The target is a phosphopantetheine-binding protein from Ruegeria; the chain shown may be only one domain of it. The binder is an antibody Fv, a heavy-chain and a light-chain variable domain. Every structure and every binding outcome here is a computer prediction, and none has been measured in a laboratory.

Target sequence: MEKRPTLETIRKDVLSFLDDVPDDHENLLDYGLNSIEFMTLVARWEAKGIRADFNSLARNPTMGAILSVLGDQLAAAGDLIDG

Starting design, heavy-chain then light-chain: VH: DVQLQESGPSLVKPSQTLSLTCSVTGDSISIDALSWIRKFPGNRLEYMGYVHKTGRTYYNPSLKSRISITRDTSKNQYYLDLNSVTTEDTATYYCANIFLEYWGQGTLVTVSA VL: DIVLTQSPATLSVTPGNSVSLSCRASQSVGIFLHWYQQKSHESPRLLIKYATQSVSGIPSRFSGSGSGTDFTLSINSVETEDFGMYFCQQTYKRPYTFGGGTKLEIK

A model of the two together, with the target as the first chain:
Amino acid sequence: MEKRPTLETIRKDVLSFLDDVPDDHENLLDYGLNSIEFMTLVARWEAKGIRADFNSLARNPTMGAILSVLGDQLAAAGDLIDG
Amino acid sequence: DVQLQESGPSLVKPSQTLSLTCSVTGDSISIDALSWIRKFPGNRLEYMGYVHKTGRTYYNPSLKSRISITRDTSKNQYYLDLNSVTTEDTATYYCANIFLEYWGQGTLVTVSA
Amino acid sequence: DIVLTQSPATLSVTPGNSVSLSCRASQSVGIFLHWYQQKSHESPRLLIKYATQSVSGIPSRFSGSGSGTDFTLSINSVETEDFGMYFCQQTYKRPYTFGGGTKLEIK
């Protein structure tokens, strides 16, 4: 388990809860991610220091939205993006 | 790291079934879905489909009556079967993870009488 | 199917100069557009994901811009190892599709 998440580990975490592979714009709730599982993911990410507006994500969680929000958070911290 | 390698025949006759294997090593247990992609002569790429860890599949509609993608979890192997091939199926075939980050080396399959 | 049209088909450049490669989608794909490099006898390599986001291990001279239907891959100060094919790919809607490619070659 990585100490700090990367975009790749976030994608794998989300996909691990799903019954199939959504297109990046599709709502993850339609692919087997229930609200308890989403809150579990949020809690894991918050425990690693990620501070983003997860409430807006909860209403329409897509893979693209999650990676965009968390990518911005990680870029602001300087952890993933140095190029 | 995940490493993928395609294997199978390099020559297939028209009307036969093209059968390929993708062997996954390294961090293979974390693969959520495995994709097949092909590159035609002239540099056109086509996404063929995937098999998810649950066994669910997706097939490109252009291929759906001819294609089968399966897996053997005990061997960490994934299989592509393409039925009733023609010379138009001559291509380099790749396996890759679902997000197309890790690709096999590719294997050229020629369909020729 | 969403058609991705790449232009130009071939781009000749002297090393050290900067270039831009275009990808245009037949309908909006939002940010769900990715760029790959493929050199001779190699497999495709992911360069840029979600239109603009960097990939670990990719030189910073590669950058992406755009959203919706019009996307650009920029290479600042092209190096000799950059010559090869470049493809865009969308994951907005199945079937996932690739552009026809741009060949980057030495002038």

Residues are numbered sequentially along each chain, not by an antibody scheme.

The site on the target has two parts. One is a helical face with Leu7, Glu8, Arg11, Lys12 and Leu15, a mix of greasy and charged side chains. The other is a loop rich in acids, Asp19, Asp20, Asp23 and Asp24, with Val21 among them. In the starting model the heavy-chain covers Asp19 to Val21 and part of the helix, while the light-chain reaches Asp23, Asp24 and their neighbours.

Each design edits the template, meaning the best design so far. Edits are kept only when the new design is predicted to bind better. Try to guess each answer before reading the result.

## Design 1: light-chain tyrosine 92 to serine

True or false: the light-chain tyrosine 92 to serine variant, edited in CDR-L3, is predicted to bind the target less tightly than the starting design does.

Result: False; it is predicted to bind more tightly, and serine 92 joins the template. Tyr92 packed against the target's His25 and made a backbone hydrogen bond to it. Ser92 instead bonds to the target's Asp24, through both backbone and side chain. A small polar residue probably suits this acid. Elsewhere, heavy-chain Glu101 trades a salt bridge with the target's Arg11 for one with Lys12.

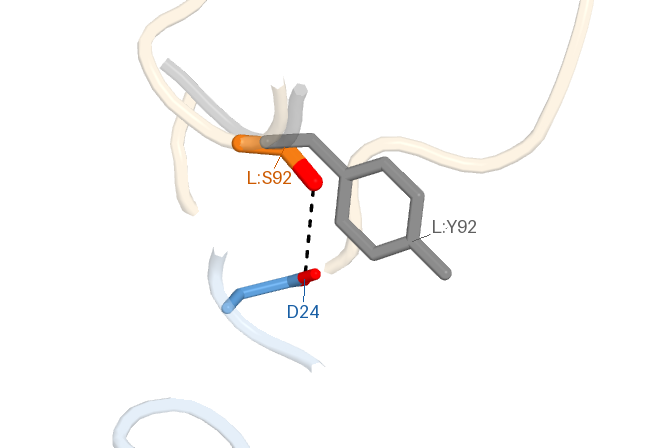
Light-chain tyrosine 92 to serine beside the target's Asp24, with the old side chain in gray, the new one in orange and the target residue in blue. Throughout, dashed lines are the polar contacts of just the one model drawn; the text follows the consensus of the predictions, so the two can differ.

## Design 2: heavy-chain isoleucine 98 to phenylalanine, light-chain tyrosine 50 to valine

What do heavy-chain isoleucine 98 to phenylalanine (CDR-H3) and light-chain tyrosine 50 to valine (CDR-L2) together do to the predicted strength of the complex?

Result: They weaken it greatly, by prediction, and the template stays as it was. In the template, heavy-chain Ile98 packs on the target's Val21, and light-chain Tyr50 on Leu7 and Glu8. With both edits the model finds no binding arrangement it trusts, so there are no new contacts to compare. Valine lacks tyrosine's ring and hydroxyl, which may matter, but the pair cannot be separated here.

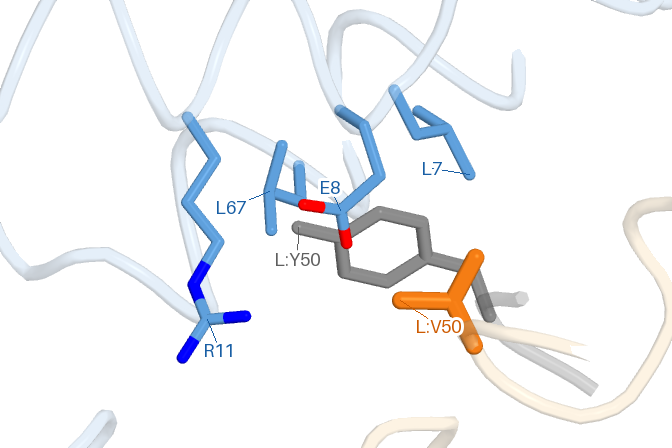
Light-chain tyrosine 50 to valine, near the target's Leu7, Glu8, Arg11 and Leu67.

## Design 3: light-chain arginine 94 to serine

I wonder if you could help me understand the effect of light-chain arginine 94 to serine, in CDR-L3, on how well the binder is predicted to recognise the target.

Result: Predicted recognition suffers badly, and arginine stays. Arg94 forms salt bridges with the target's Asp23 and Glu26, and its side chain also hydrogen-bonds to Tyr31 and to the backbone of Val21. Its own backbone bonds to Asp23. The serine variant has no reliable predicted placement. The likely reason is that serine carries no positive charge to pair with the acids.

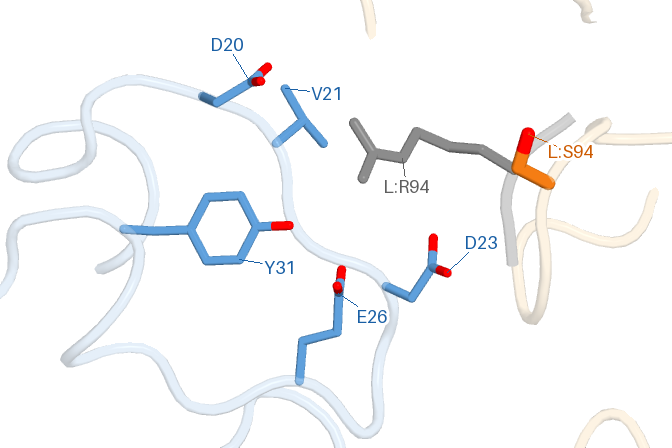
Light-chain arginine 94 to serine, with the target's Asp20, Val21, Asp23, Glu26 and Tyr31.

## Design 4: light-chain arginine 94 to isoleucine

Would the light-chain arginine 94 to isoleucine variant be predicted to bind the target weaker than the template, or stronger?

Result: Much weaker, by prediction, so the template is unchanged. The arginine again gives up its salt bridges with the target's Asp23 and Glu26 and its bonds to Tyr31 and Val21, and the model cannot settle on a docked position. Isoleucine has bulk but neither charge nor polarity, so it presumably cannot satisfy this acidic pocket.

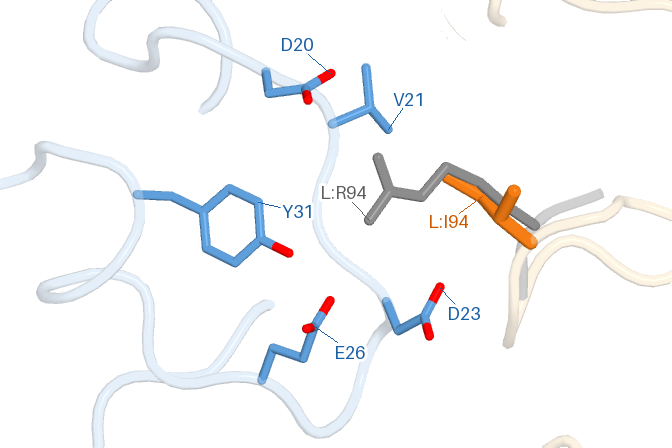
Light-chain arginine 94 to isoleucine, with the target's Asp20, Val21, Asp23, Glu26 and Tyr31.

## Design 5: light-chain serine 92 to leucine, light-chain arginine 94 to serine

True or false: the variant with light-chain serine 92 to leucine and arginine 94 to serine, both in CDR-L3, is predicted to bind the target less tightly than the template does.

Result: True; it is predicted to bind far less tightly, and neither edit is kept. Ser92 had bonded to the target's Asp24, and Arg94 had paired with Asp23 and Glu26. No dependable interface is predicted afterwards. Arginine 94 to serine alone already gave a large predicted loss, so the arginine's missing charge could account for this result. What the leucine adds stays unknown.

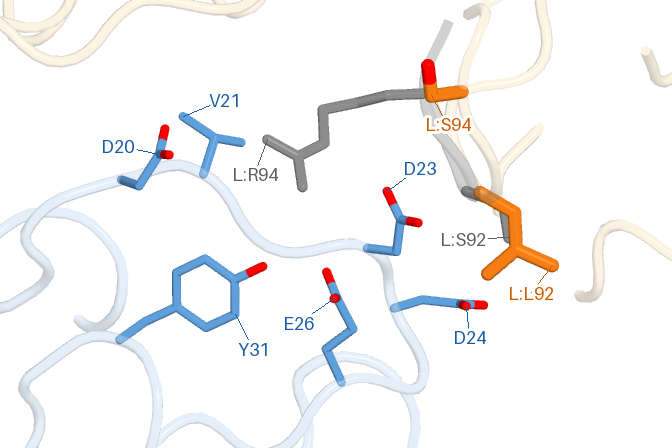
Light-chain serine 92 to leucine and arginine 94 to serine, with the target's Asp20, Val21, Asp23, Asp24, Glu26 and Tyr31.

## Design 6: light-chain tyrosine 50 to serine, light-chain arginine 94 to isoleucine

What do light-chain tyrosine 50 to serine (CDR-L2) and arginine 94 to isoleucine (CDR-L3) do to the predicted strength of the complex?

Result: They weaken it greatly in the prediction, and the template stands. Tyr50 had packed on the target's Leu7 and Glu8, while Arg94 had held Asp23 and Glu26. The model gives no trustworthy pose for the pair. Losing the arginine's charge is probably enough, since isoleucine 94 fared just as poorly alone; the share due to serine 50 is unclear.

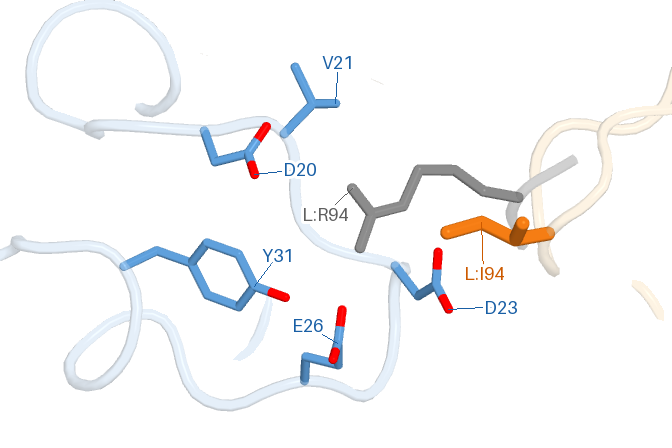
Light-chain arginine 94 to isoleucine, with the target's Asp20, Val21, Asp23, Glu26 and Tyr31.

## Design 7: light-chain tyrosine 50 to phenylalanine, light-chain serine 92 to glutamate

I wonder if you could help me understand the effect of light-chain tyrosine 50 to phenylalanine (CDR-L2) and serine 92 to glutamate (CDR-L3) on how well the binder is predicted to recognise the target.

Result: Predicted recognition drops sharply, and both edits are dropped. Tyr50 had packed on the target's Leu7 and Glu8, and Ser92 had bonded to Asp24; the variant's contacts cannot be read with any confidence. Phenylalanine removes only a hydroxyl, whereas glutamate brings a negative charge towards Asp24. Repulsion there is a plausible cause, though neither edit was isolated.

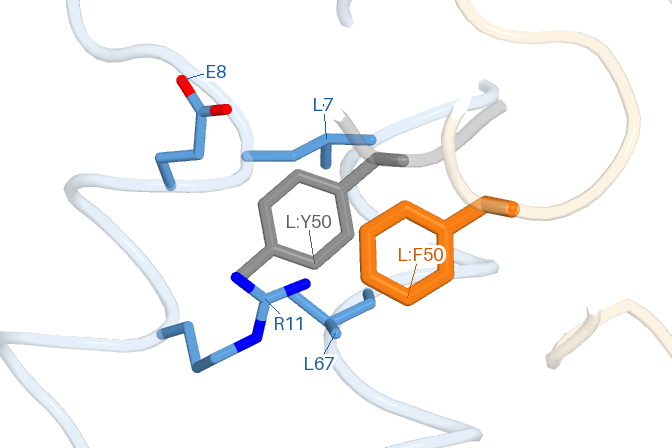
Light-chain tyrosine 50 to phenylalanine, near the target's Leu7, Glu8, Arg11 and Leu67.

## Design 8: heavy-chain aspartate 32 to glutamate, heavy-chain threonine 54 to leucine

Would the variant with heavy-chain aspartate 32 to glutamate (CDR-H1) and threonine 54 to leucine (CDR-H2) be predicted to bind the target weaker than the template, or stronger?

Result: Weaker, by prediction, and the template is kept. Residue 32 makes only slight contact with the target's Lys12 and Leu15 before and after. Thr54 packed on Asp19 and hydrogen-bonded to its backbone; Leu54 still packs there but, having no polar group, makes no such bond. Heavy-chain Glu101 also loses its salt bridge with Lys12. The two edits' shares cannot be told apart.

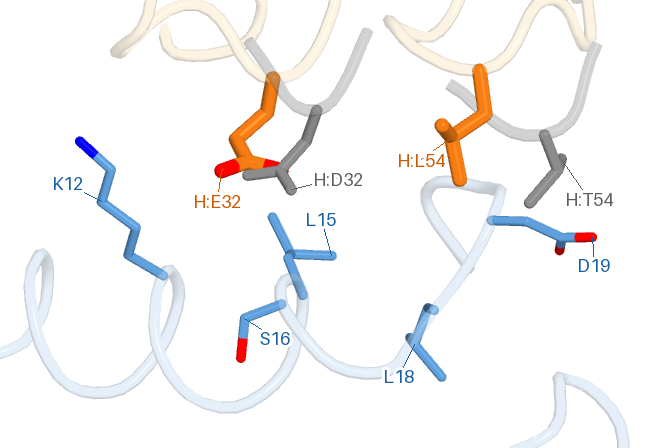
Heavy-chain aspartate 32 to glutamate and threonine 54 to leucine, with the target's Lys12, Leu15, Ser16, Leu18 and Asp19.

## Design 9: light-chain serine 92 to leucine, light-chain lysine 93 to threonine

True or false: the variant with light-chain serine 92 to leucine and lysine 93 to threonine, both in CDR-L3, is predicted to bind the target less tightly than the template does.

Result: True; it is predicted to bind less tightly, and the template does not change. Leu92 keeps the backbone bond with the target's Asp24 and gains contact with His25, but loses the side-chain bond to Asp24. Residue 93 swaps packing on Asp23 for a hydrogen bond to it. Heavy-chain Arg56 also loses its salt bridge with Asp19. Leucine's lack of a polar group may contribute, but the edits came together.

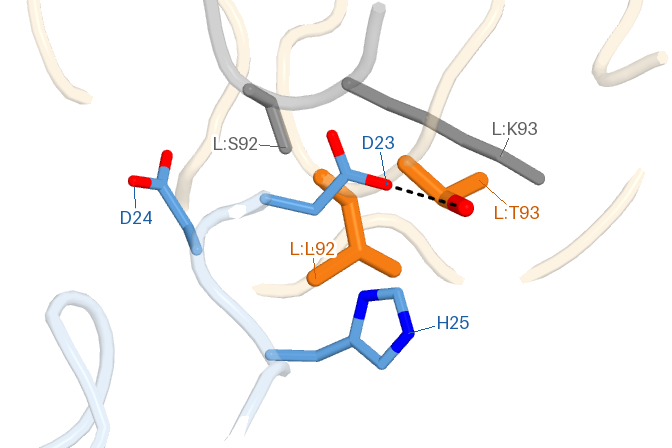
Light-chain serine 92 to leucine and lysine 93 to threonine, with the target's Asp23, Asp24 and His25.

## Design 10: heavy-chain tyrosine 50 to glycine, heavy-chain glutamate 101 to glutamine

What do heavy-chain tyrosine 50 to glycine (CDR-H2) and glutamate 101 to glutamine (CDR-H3) do to the predicted strength of the complex?

Result: They weaken it greatly, by prediction, so both original residues remain. Tyr50 bonded to the target's Asp20 and to the backbone of Val21, and packed on Val21. Glu101 paired with Lys12, despite sitting near the like-charged Glu8. No firm pose survives. Glycine has no side chain to replace any of tyrosine's contacts, a likely factor, but glutamine's part is unresolved.

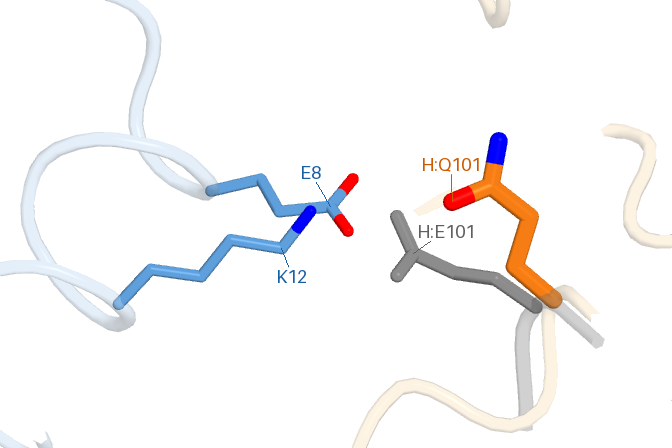
Heavy-chain glutamate 101 to glutamine, beside the target's Glu8 and Lys12.

## Design 11: heavy-chain tyrosine 50 to asparagine, light-chain threonine 91 to tryptophan

I wonder if you could help me understand the effect of heavy-chain tyrosine 50 to asparagine (CDR-H2) and light-chain threonine 91 to tryptophan (CDR-L3) on how well the binder is predicted to recognise the target.

Result: Predicted recognition suffers severely, and the template carries on unedited. Tyr50 had been in close contact with the target's Asp20 and Val21, while Thr91 only grazed Arg11. The model offers no pose worth interpreting. Asparagine is polar but has no aromatic ring to cover Val21, and tryptophan is far bulkier than threonine; either could be responsible.

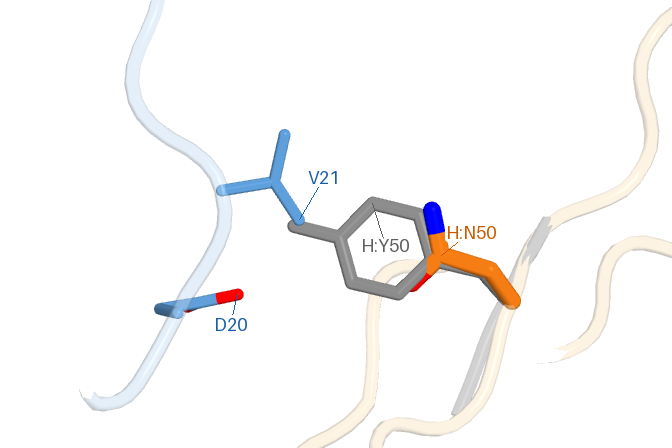
Heavy-chain tyrosine 50 to asparagine, with the target's Asp20 and Val21.

## Design 12: heavy-chain tyrosine 50 to histidine

Would the heavy-chain tyrosine 50 to histidine variant, edited in CDR-H2, be predicted to bind the target weaker than the template, or stronger?

Result: Much weaker, by prediction, and tyrosine stays. This edit stands alone, so the loss belongs to position 50. Tyr50's bonds to the target's Asp20 and the Val21 backbone, and its packing on Val21, have no reliable replacement in the model. Histidine is also aromatic and polar, so the contacts do not fully explain so large a drop.

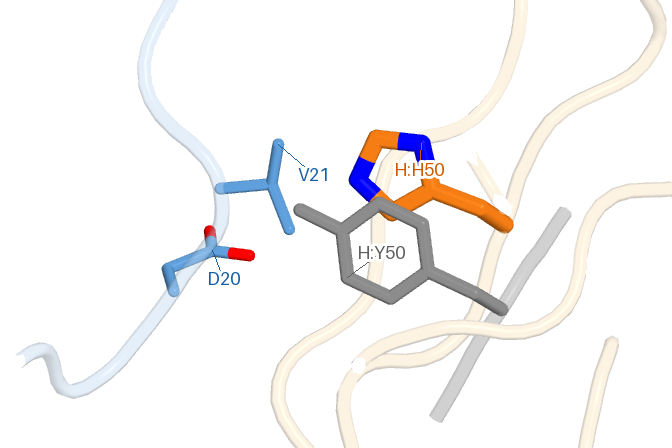
Heavy-chain tyrosine 50 to histidine, with the target's Asp20 and Val21.

## Design 13: heavy-chain threonine 54 to serine, heavy-chain isoleucine 98 to leucine

True or false: the variant with heavy-chain threonine 54 to serine (CDR-H2) and isoleucine 98 to leucine (CDR-H3) is predicted to bind the target less tightly than the template does.

Result: False; it is predicted to bind more tightly, and both edits enter the template. Ser54 keeps threonine's packing on the target's Asp19 and the hydrogen bond to its backbone, and Leu98 still packs on Val21. Both swaps preserve the chemistry. Yet a few contacts elsewhere disappear, including Tyr50's bond to the Val21 backbone, so the contact list does not explain the gain.

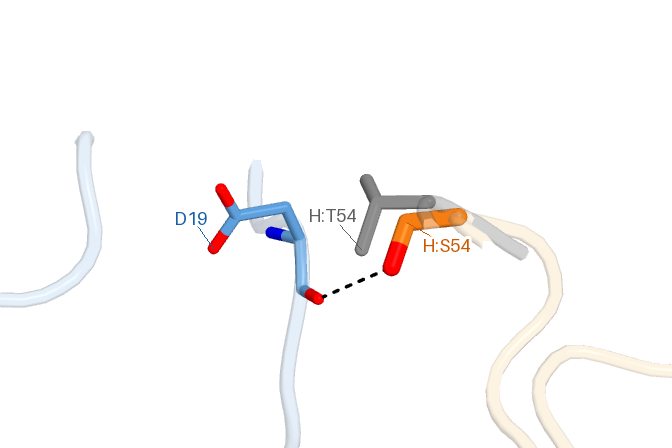
Heavy-chain threonine 54 to serine, beside the target's Asp19.

## Design 14: light-chain arginine 94 to serine, on the new template

What does light-chain arginine 94 to serine, in CDR-L3, do to the predicted strength of the complex now that the template has changed?

Result: It weakens the complex greatly, by prediction, and is not adopted. In this template Arg94 forms salt bridges with three target acids, Asp20, Asp23 and Glu26, and still bonds to Tyr31 and the Val21 backbone. With serine, the predicted interface is again too uncertain to read. The missing positive charge remains the likeliest reason.

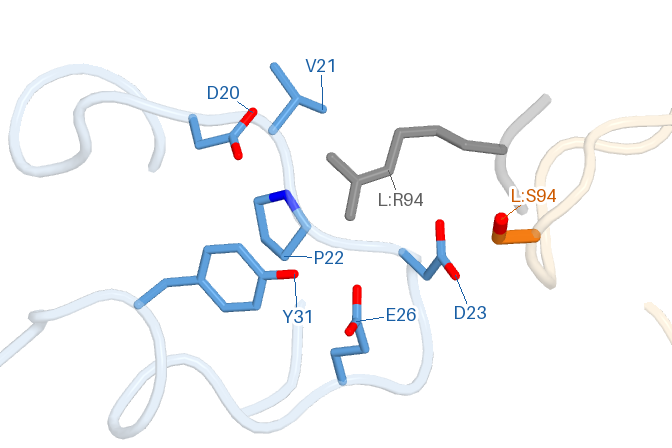
Light-chain arginine 94 to serine, with the target's Asp20, Val21, Pro22, Asp23, Glu26 and Tyr31.

## Design 15: heavy-chain arginine 56 to glutamate

I wonder if you could help me understand the effect of heavy-chain arginine 56 to glutamate, in CDR-H2, on how well the binder is predicted to recognise the target.

Result: Predicted recognition suffers, and arginine is retained. Arg56 packs on the target's Asp19 and Asp20 and forms a salt bridge with Asp19. Glu56 loses all of that and sits close to Asp20 with the same negative charge. Repulsion in place of attraction is the probable cause.

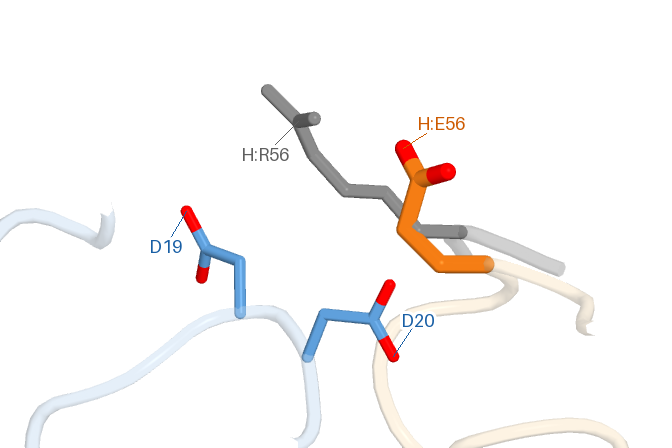
Heavy-chain arginine 56 to glutamate, beside the target's Asp19 and Asp20.

## Design 16: light-chain isoleucine 31 to lysine, light-chain phenylalanine 32 to leucine

Would the variant with light-chain isoleucine 31 to lysine and phenylalanine 32 to leucine, both in CDR-L1, be predicted to bind the target weaker than the template, or stronger?

Result: Stronger, by prediction, and both edits are carried forward. Ile31 only brushed the target's Leu7 and Leu67; Lys31 packs on Leu7. Phe32 touched Asp24, Met63, Gly64 and Leu67, whereas Leu32 touches Arg11, Asp24 and Leu67. Lysine's positive charge may favour this largely acidic site, but the edits were not tested separately.

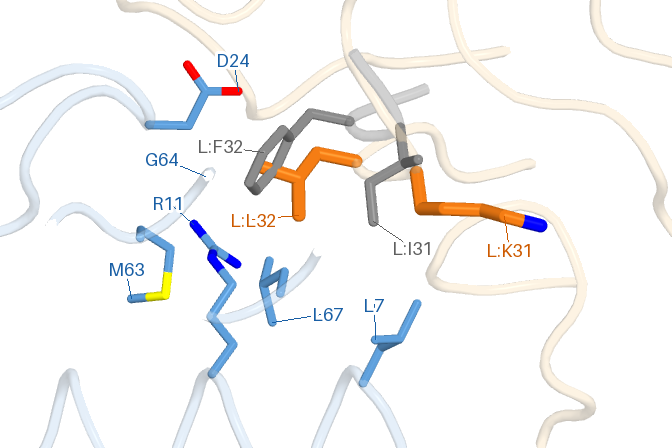
Light-chain isoleucine 31 to lysine and phenylalanine 32 to leucine, with the target's Leu7, Arg11, Asp24, Met63, Gly64 and Leu67.

## Design 17: light-chain lysine 49 to tryptophan, light-chain serine 54 to aspartate

True or false: the variant with light-chain lysine 49 to tryptophan (framework) and serine 54 to aspartate (CDR-L2) is predicted to bind the target less tightly than the template does.

Result: True; it is predicted to bind far less tightly, and the template stays put. Lys49 packs on the target's Glu8 and forms a salt bridge with it; Ser54 lies at the edge, lightly touching Asp82 and Gly83. The variant has no pose the model stands behind. Tryptophan cannot replace lysine's charge, and aspartate adds a negative one near Asp82, so either edit may be to blame.

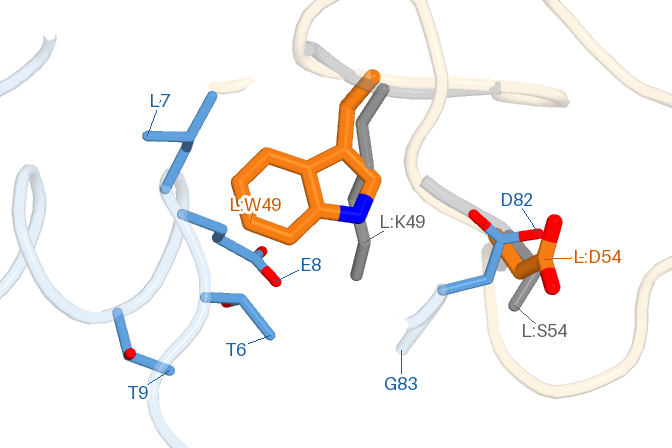
Light-chain lysine 49 to tryptophan and serine 54 to aspartate, with the target's Thr6, Leu7, Glu8, Thr9, Asp82 and Gly83.

## The best design

The best design is the template left by design 16. It carries light-chain serine 92, lysine 31 and leucine 32, with heavy-chain serine 54 and leucine 98. It is predicted to bind far better than the starting design, and its modelled interface is confident.

Final design, heavy-chain then light-chain: VH: DVQLQESGPSLVKPSQTLSLTCSVTGDSISIDALSWIRKFPGNRLEYMGYVHKSGRTYYNPSLKSRISITRDTSKNQYYLDLNSVTTEDTATYYCANLFLEYWGQGTLVTVSA VL: DIVLTQSPATLSVTPGNSVSLSCRASQSVGKLLHWYQQKSHESPRLLIKYATQSVSGIPSRFSGSGSGTDFTLSINSVETEDFGMYFCQQTSKRPYTFGGGTKLEIK

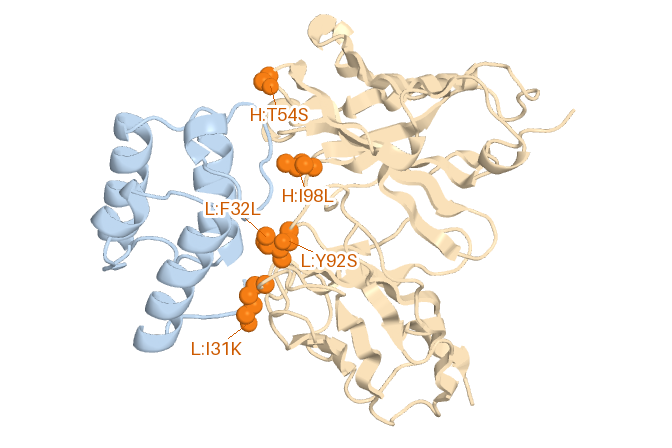
The whole final complex, with the target in pale blue, the binder in pale orange and the side chains that differ from the start as orange spheres.

## What this target wants from a binder

The predictions favor positive charge facing the acidic loop. Light-chain Arg94 is the clearest case: serine and isoleucine each brought a large predicted loss on their own. Heavy-chain Arg56 follows the same logic, since glutamate there was predicted to be worse. Light-chain Lys49, paired with the target's Glu8, probably belongs with them, though it was only tested alongside another edit.

The predictions also favor tyrosine at heavy-chain position 50, against Asp20 and Val21. Histidine alone was predicted to be much worse, and glycine and asparagine fared no better in pairs. Light-chain Tyr50 looks similarly hard to replace, but valine, serine and phenylalanine were each tried with a partner edit, so that lesson is tentative.

Small polar residues appear to suit two spots: serine at light-chain 92, beside Asp24, and serine at heavy-chain 54, beside Asp19. Leucine at either was predicted to be worse, always in company. At heavy-chain 98, over Val21, a mid-sized greasy residue such as leucine or isoleucine seems safe, while phenylalanine is doubtful.

What the predictions advise against is negative charge facing the target's acids, and giving up the arginine at light-chain 94. Heavy-chain Glu101 is no contradiction, because it has Lys12 to pair with.